The target was a plasmid stabilization system protein, with this sequence: MPPYRISNAARADIVDILRLSQTQFGDQARQRYQALILAALQAIADTPYRIGSHDRDELAPGLRSYHLIYSRQQAKQTHGTVKSPRHIVFYRVANDDVIEVVRLLHDAMEVQLHLPND

The starting design was an 84-residue minibinder: NDDDALIARLREIRDETAALKAAPDTAETLARIRGLLDELAEIIEGEDSFSDRAREVFEEAHGELTDVSIKKNLERRKQKLAQQ

Co-folded model of the target and the binder:
Amino acid sequence: MPPYRISNAARADIVDILRLSQTQFGDQARQRYQALILAALQAIADTPYRIGSHDRDELAPGLRSYHLIYSRQQAKQTHGTVKSPRHIVFYRVANDDVIEVVRLLHDAMEVQLHLPND
Amino acid sequence: NDDDALIARLREIRDETAALKAAPDTAETLARIRGLLDELAEIIEGEDSFSDRAREVFEEAHGELTDVSIKKNLERRKQKLAQQ
Repeated sequence: MPPYRISNAARADIVDILRLSQTQFGDQARQRYQALILAALQAIADTPYRIGSHDRDELAPGLRSYHLIYSRQQAKQTHGTVKSPRHIVFYRVANDDVIEVVRLLHDAMEVQLHLPND
Repeated sequence: NDDDALIARLREIRDETAALKAAPDTAETLARIRGLLDELAEIIEGEDSFSDRAREVFEEAHGELTDVSIKKNLERRKQKLAQQ
């Protein structure tokens, strides 16, 4: 069981990202991006304040960001790596030390943040 | 050589990011930030060839630009809401 939980909004974000990847670049690209997302979520769960993680209190109290680019090498698969990751994971370290994944947003898009209900 | 050219380009991006941080929160500024993010996304495709120094400079450039992107996009959003 992964040491993180994914909000409904973040789940929708992931679905949209993977659907677009598959539609534009095929199933292998989707699989690489899925592996990248999983590696990143595991990395922030293992080390919540790791290199590539930044405090985002300006957006919401306790919010942190982690760009997928920093997990690119750890997510290398036999069928390749994601060439140019463009998404940021927004998350919190919850009171029970579990990582709460809030959103996954494109690095050039407007940030609209509200905490989703479980 | 290729390493020197890469590091020089990354430093230029850092310099431009600093200027964009100080610039008004306009659509033109955001478009330039997006263009630089696009360029860094292309540069990372060659990550397997990065020296340790090139990787360090890339991480600085990318982190700084991502920070500016998040903050400028937030401020632009606030401006749009205030105008409604």

The site combined strand, helix and loop. The target's strands supplied Ser65, His67 and the hydrophobic Ile88 and Phe90, while a helix presented Ile69, Tyr70, Arg72, Gln73 and Lys76. Its loops added Leu59, Ala108, Met109 and many charged side chains, including Arg56, Glu58, Arg86, Asp107 and Glu110. The binder faced this surface with its second and third helices.

All structures and binding effects here were computed, and however plausible they look, none was measured. A script chose the swaps, and each mutant was built from and compared with the best design so far, called the reference.

The first mutant was L37I+H62S. Binder Leu37, in helix 2, rested against target Asp107 and Ala108, and binder His62, in helix 3, lay on target His67 and Ile69. Predicted binding was greatly reduced, and the binder could not be placed on the target with confidence. Serine probably left a gap where the histidine ring had been, and isoleucine branches closer to the backbone than leucine, but either swap could have been responsible.

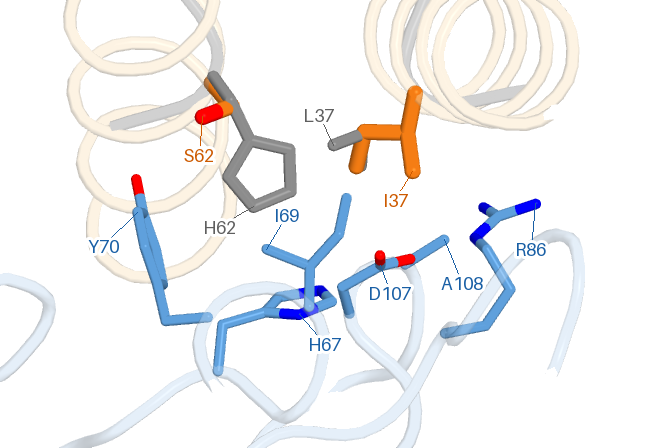
L37I+H62S laid onto the reference pose near target His67, Ile69, Asp107 and Ala108, with old side chains gray, new ones orange and target residues blue. Throughout, dashed lines are the polar contacts of just the one model drawn; the discussion ignores those that don't recur across predictions.

L37K changed only the leucine that lay against target Asp107 and Ala108. Predicted binding was essentially unchanged, so the starting design remained the reference. The lysine formed a hydrogen bond to the backbone of target Asp107, while binder Asp38 and Ala41 lost their contacts with target Arg86. Gains and losses may have cancelled, and the position evidently had room for a long polar side chain.

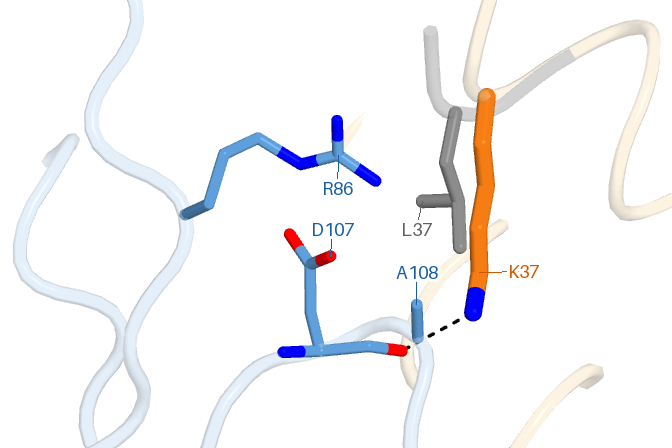
L37K beside target Arg86, Asp107 and Ala108.

In D48T+E59K, two acidic residues were replaced. Binder Asp48 had hydrogen-bonded to target Gln73, and binder Glu59 had leaned on target Tyr70 and made a backbone hydrogen bond to it. The mutant was predicted to bind worse. Neither new residue held a steady contact, and the binder shifted, taking its Leu37 off target Asp107 and Ala108 and its Ile44 off target Ile69. The lost links to the target's helix had probably helped to position it, though their roles could not be separated.

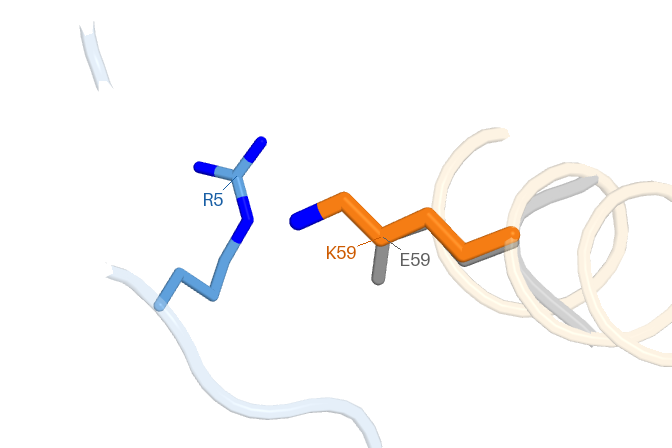
E59K with target Arg5, the old binder laid onto the new pose.

D3E lengthened a side chain in binder helix 1 that had no lasting contact with the target. By the score, the result was far inferior. Glu3 made no steady contact either, but binder Leu37 left target Asp107 and Ala108, and binder Arg34 paired with target Asp107 while approaching the like-charged target Arg86. The contacts did not explain how so remote a swap could do this.

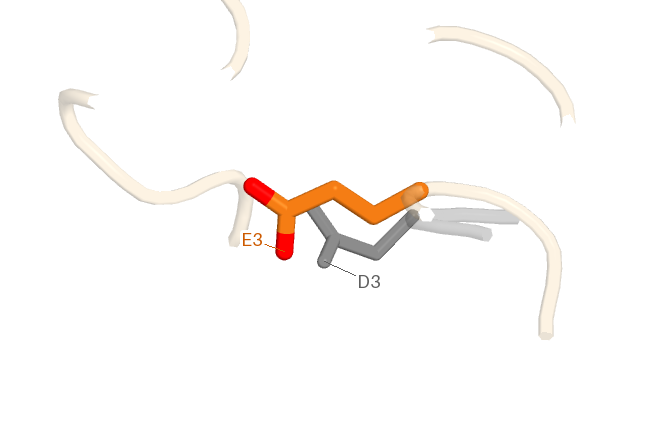
D3E, with the old binder laid onto the new pose and no target residue near enough to draw.

Next came I70W+R77T, both in helix 3. Binder Ile70 nestled among target Arg56, Leu59, Ile88 and Phe90, while binder Arg77 lay against target Glu110. The pair was predicted to impair binding severely, and no reliable bound arrangement emerged. Tryptophan may have been too bulky for the space isoleucine filled, although this mutant alone could not rule out the loss of the arginine as the cause.

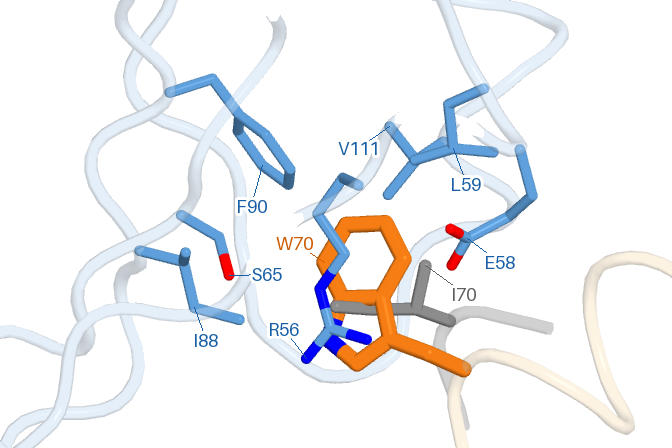
I70W among target Arg56, Leu59, Ile88 and Phe90.

A41Q put a longer, polar side chain in helix 2, where the binder's alanine touched target Arg86. Predicted binding was reduced. Yet the glutamine reached target Ser84, Pro85 and Arg86, and hydrogen-bonded to the Pro85 backbone. These added contacts did not account for the outcome. One possibility is that confining a flexible amide and stripping away its water cost more than the contacts returned.

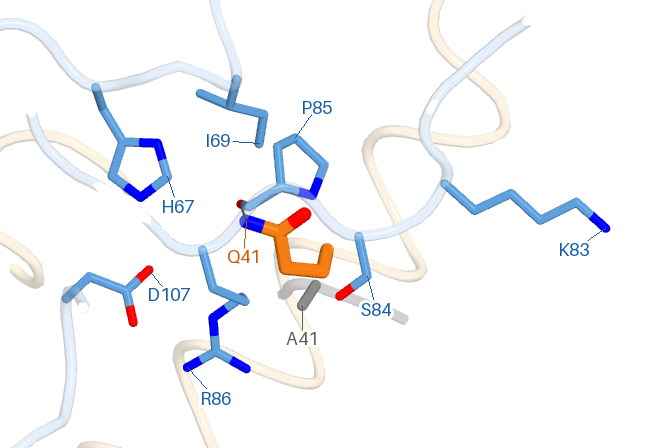
A41Q beside target Lys83, Ser84, Pro85 and Arg86.

D38E+D67S altered two salt bridges: binder Asp38 to target Arg86, and binder Asp67 to target Arg56. Asp67 also sat near the like-charged target Glu58. This mutant was predicted to bind much worse. Glu38 only grazed Arg86, and Ser67 held Arg56 through a hydrogen bond without the charge pairing. Weakening both links to the arginines was a plausible cause, with the share of each still unknown.

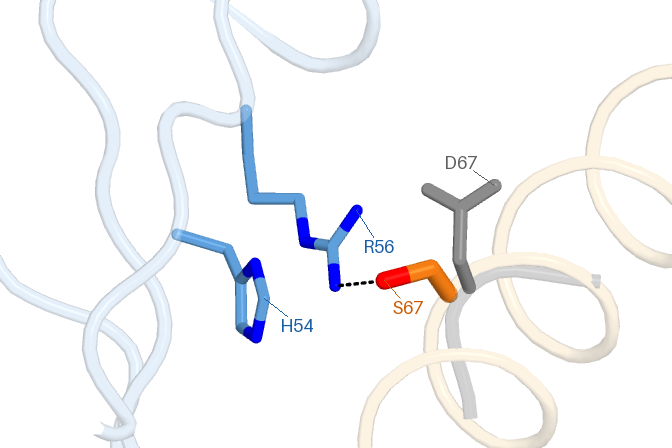
D67S with target His54 and Arg56.

I70N exchanged the binder isoleucine lying on target Arg56, Leu59, Ile88 and Phe90 for a polar residue of similar size. Predicted binding was sharply reduced, and the binder's placement became uncertain. An amide needs hydrogen-bond partners, which leucine, isoleucine and phenylalanine side chains cannot offer. Together with the tryptophan mutant, this suggested that the patch called for a hydrophobic residue of moderate size.

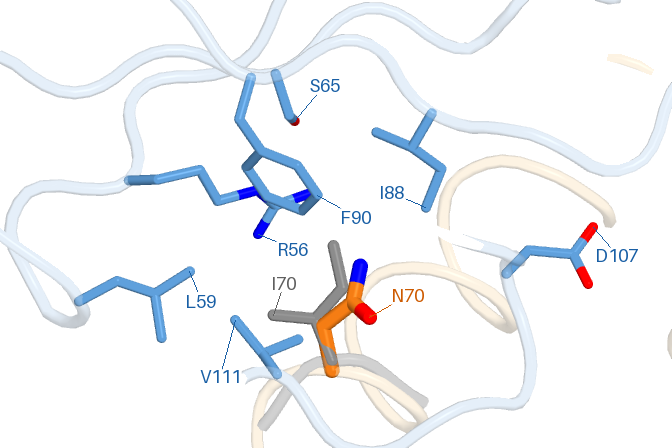
I70N laid onto the reference pose among target Arg56, Leu59, Ile88 and Phe90.

D38E then appeared alone, lengthening the binder aspartate that paired with target Arg86. It left predicted binding about where it was, and the swap was not kept. The glutamate again made only glancing contact with Arg86, and binder Ala41 moved from that arginine to target Ser84. This salt bridge therefore seemed dispensable, which pointed to D67S, alone or in combination, as the source of the earlier double mutant's loss.

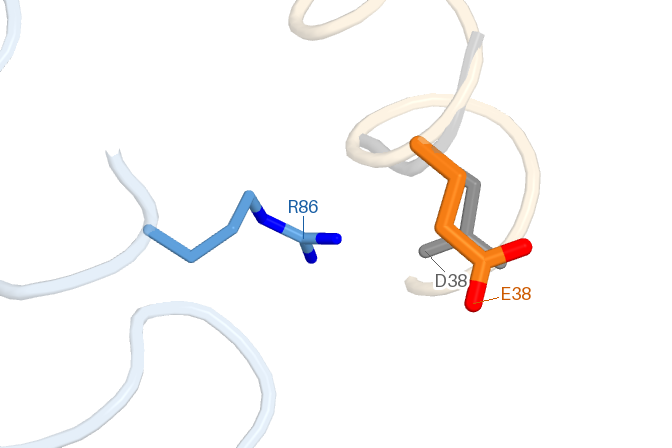
D38E next to target Arg86.

R77T, also on its own, shortened the helix 3 residue that rested on target Glu110. By the score, it was on a par with the reference. Threonine scarcely reached Glu110, so that contact apparently contributed little. This made the tryptophan the likely cause of the drop with I70W+R77T.

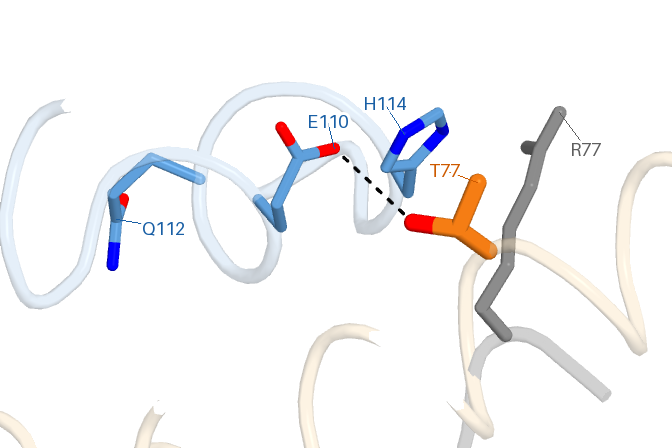
R77T near target Glu110, Gln112 and His114.

E47Q+D67E removed one negative charge and extended another. Binder Glu47, in helix 2, had formed a salt bridge with target Arg72 and both touched and hydrogen-bonded to target Gln73, while binder Asp67 had paired with target Arg56. A large reduction in predicted binding followed. Gln47 retained just a hydrogen bond to Arg72, and Glu67 hardly met Arg56 despite keeping its charge. Either loss could have mattered, but both replacements tried at position 67 had given up the salt bridge, hinting that it depended on length as well as charge.

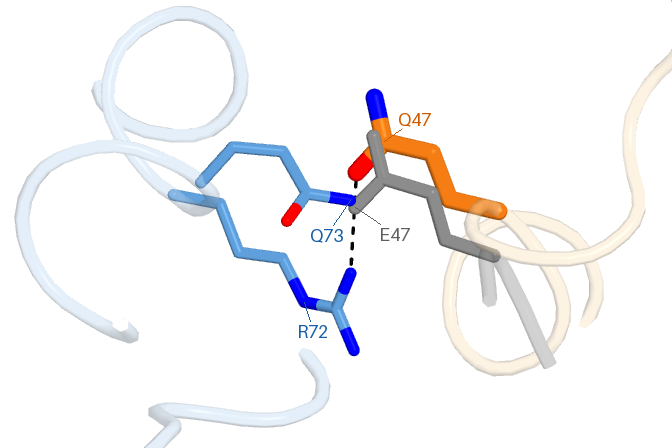
E47Q beside target Arg72 and Gln73.

T17S removed a methyl group from a helix 1 residue that made no steady contact with the target. Predicted binding was improved, and this mutant became the reference. Ser17 also stayed clear of the interface. Elsewhere, binder Ile44 gained contact with target Arg72, while binder Ala41 and Asn73 parted from target Arg86 and Glu110, respectively. A subtle adjustment of the helical bundle was possible, but the contacts gave no clear explanation.

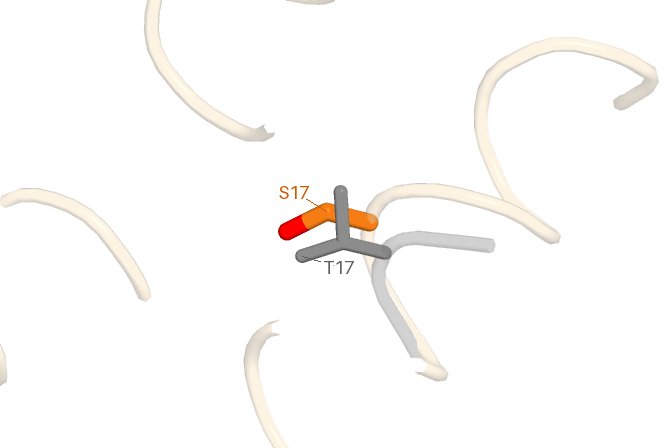
T17S, with no target residue close enough to be shown.

On that background, E59F+G63A changed two positions in helix 3. Binder Glu59 lay against target Tyr70, and binder Gly63 just brushed target His54 and Tyr70. The mutant was superior by the score, and both swaps joined T17S in the reference. Phe59 covered target Ile69 as well as Tyr70, whereas Ala63 touched the target as lightly as glycine had. An aromatic ring plausibly suited those largely nonpolar neighbors, and alanine generally stabilizes a helix relative to glycine, so either swap or both could have helped.

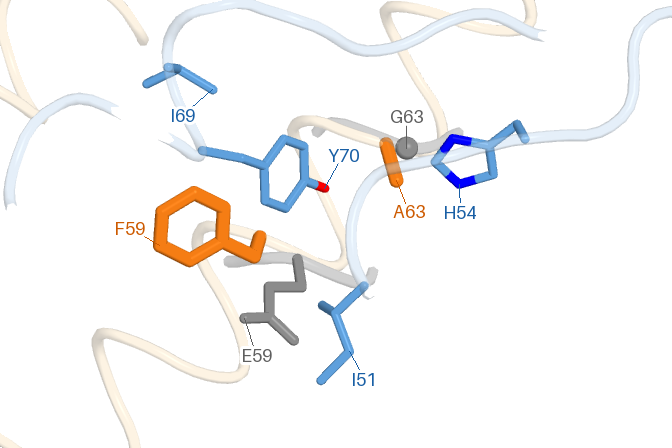
E59F+G63A with target Ile51, His54, Ile69 and Tyr70.

D38T+H62T placed threonine at binder Asp38, the partner of target Arg86, and at binder His62, which sat on target His67 and Ile69. The mutant was predicted to bind far worse than the new reference, with no dependable model of the complex. Threonine's branched side chain is a modest helix former and cannot cover the area of a ring. Both mutants that shrank His62 had now lost a defined pose, which implicated that position, although each carried a second swap.

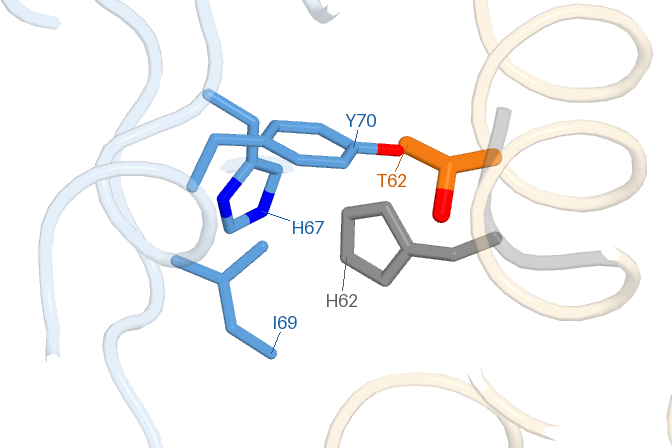
H62T against target His67, Ile69 and Tyr70.

D2E lengthened an aspartate at the start of binder helix 1, where there was no stable target contact. Predicted binding was effectively unchanged, and the reference stood. Glu2 remained off the interface. Binder Arg34 lost its packing against target Glu110, and binder Asn73 its hydrogen bond to the backbone of target Ala108, apparently at little cost.

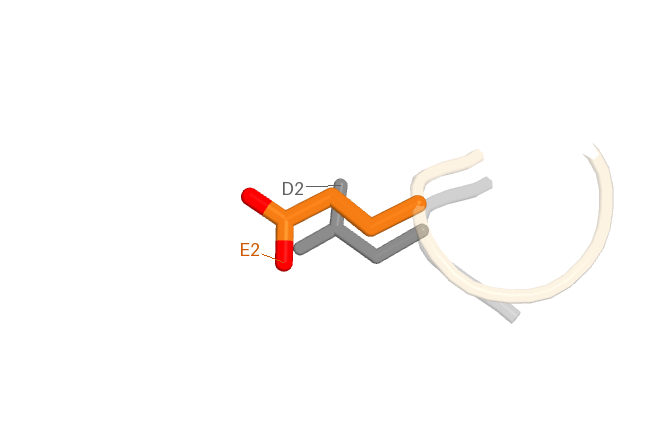
D2E, with no target residue within drawing distance.

E16R reversed a charge at another helix 1 position that did not engage the target. The mutant was predicted to bind about as well as the reference and was not carried forward. Arg16 found no target partner, which probably explained the indifference, although binder Glu45 gained a hydrogen bond to target Ser84.

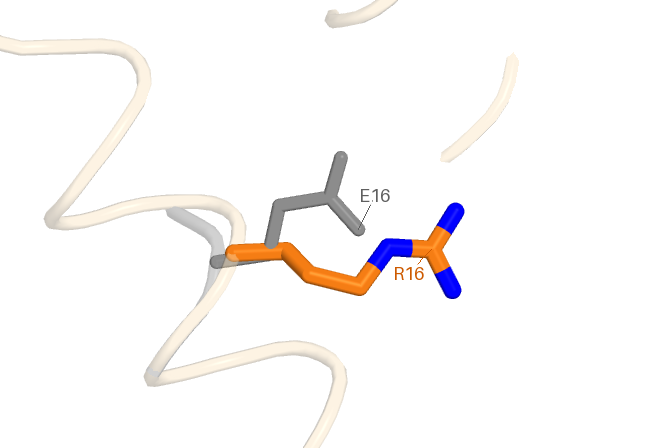
E16R, with no target residue nearby to show.

I33V+E64K trimmed a side chain in helix 2 and reversed a charge in helix 3, at binder positions with no persistent target contact. Predicted binding held level, and the reference was retained. Neither new residue engaged the target. Binder Arg34 lost its salt bridge to target Glu110 and binder Asn73 its hydrogen bond to the backbone of target Ala108, suggesting that these links were secondary.

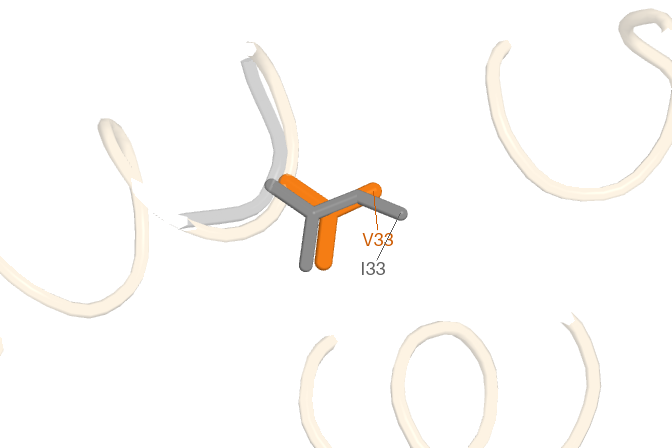
I33V, with no target residue close enough to include.

The best design overall carried T17S+E59F+G63A. It was predicted to bind far better than the starting design, with a confidently modelled interface, and had this sequence: NDDDALIARLREIRDESAALKAAPDTAETLARIRGLLDELAEIIEGEDSFSDRAREVFFEAHAELTDVSIKKNLERRKQKLAQQ

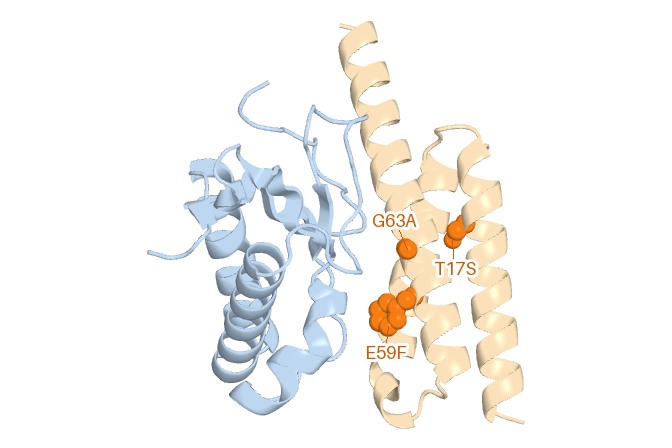
The whole final complex, with the target pale blue, the binder pale orange and the side chains of T17S, E59F and G63A as orange spheres.

Taken together, the predictions favored a binder anchored through helix 3. The clearest preference was for a medium-sized hydrophobic residue at binder position 70, where isoleucine met target Leu59, Ile88 and Phe90, flanked by binder Thr66 and Leu74. A second packing area gathered binder Ile44, Phe58, Phe59 and His62 around target Ile69, with Phe59 also reaching target Tyr70. Rings at binder positions 59 and 62 and alanine at 63 were favored, though only on the evidence of paired swaps. At binder position 41, small alanine was preferred to glutamine.

Among the charged contacts, the predictions supported keeping binder Asp67 opposite target Arg56 and, less certainly, binder Glu47 opposite target Arg72. They were more forgiving at binder positions 37, 38 and 77, which accepted lysine, glutamate and threonine, respectively. Away from the interface, they preferred the binder's Ser17 and Asp3 for reasons that stayed unclear. The changes to avoid, by these predictions, were a polar or very bulky residue at 70 and probably a small one at 62, along with combinations that broke the pairing with target Arg56 or gave up the contacts with target Tyr70 and Gln73.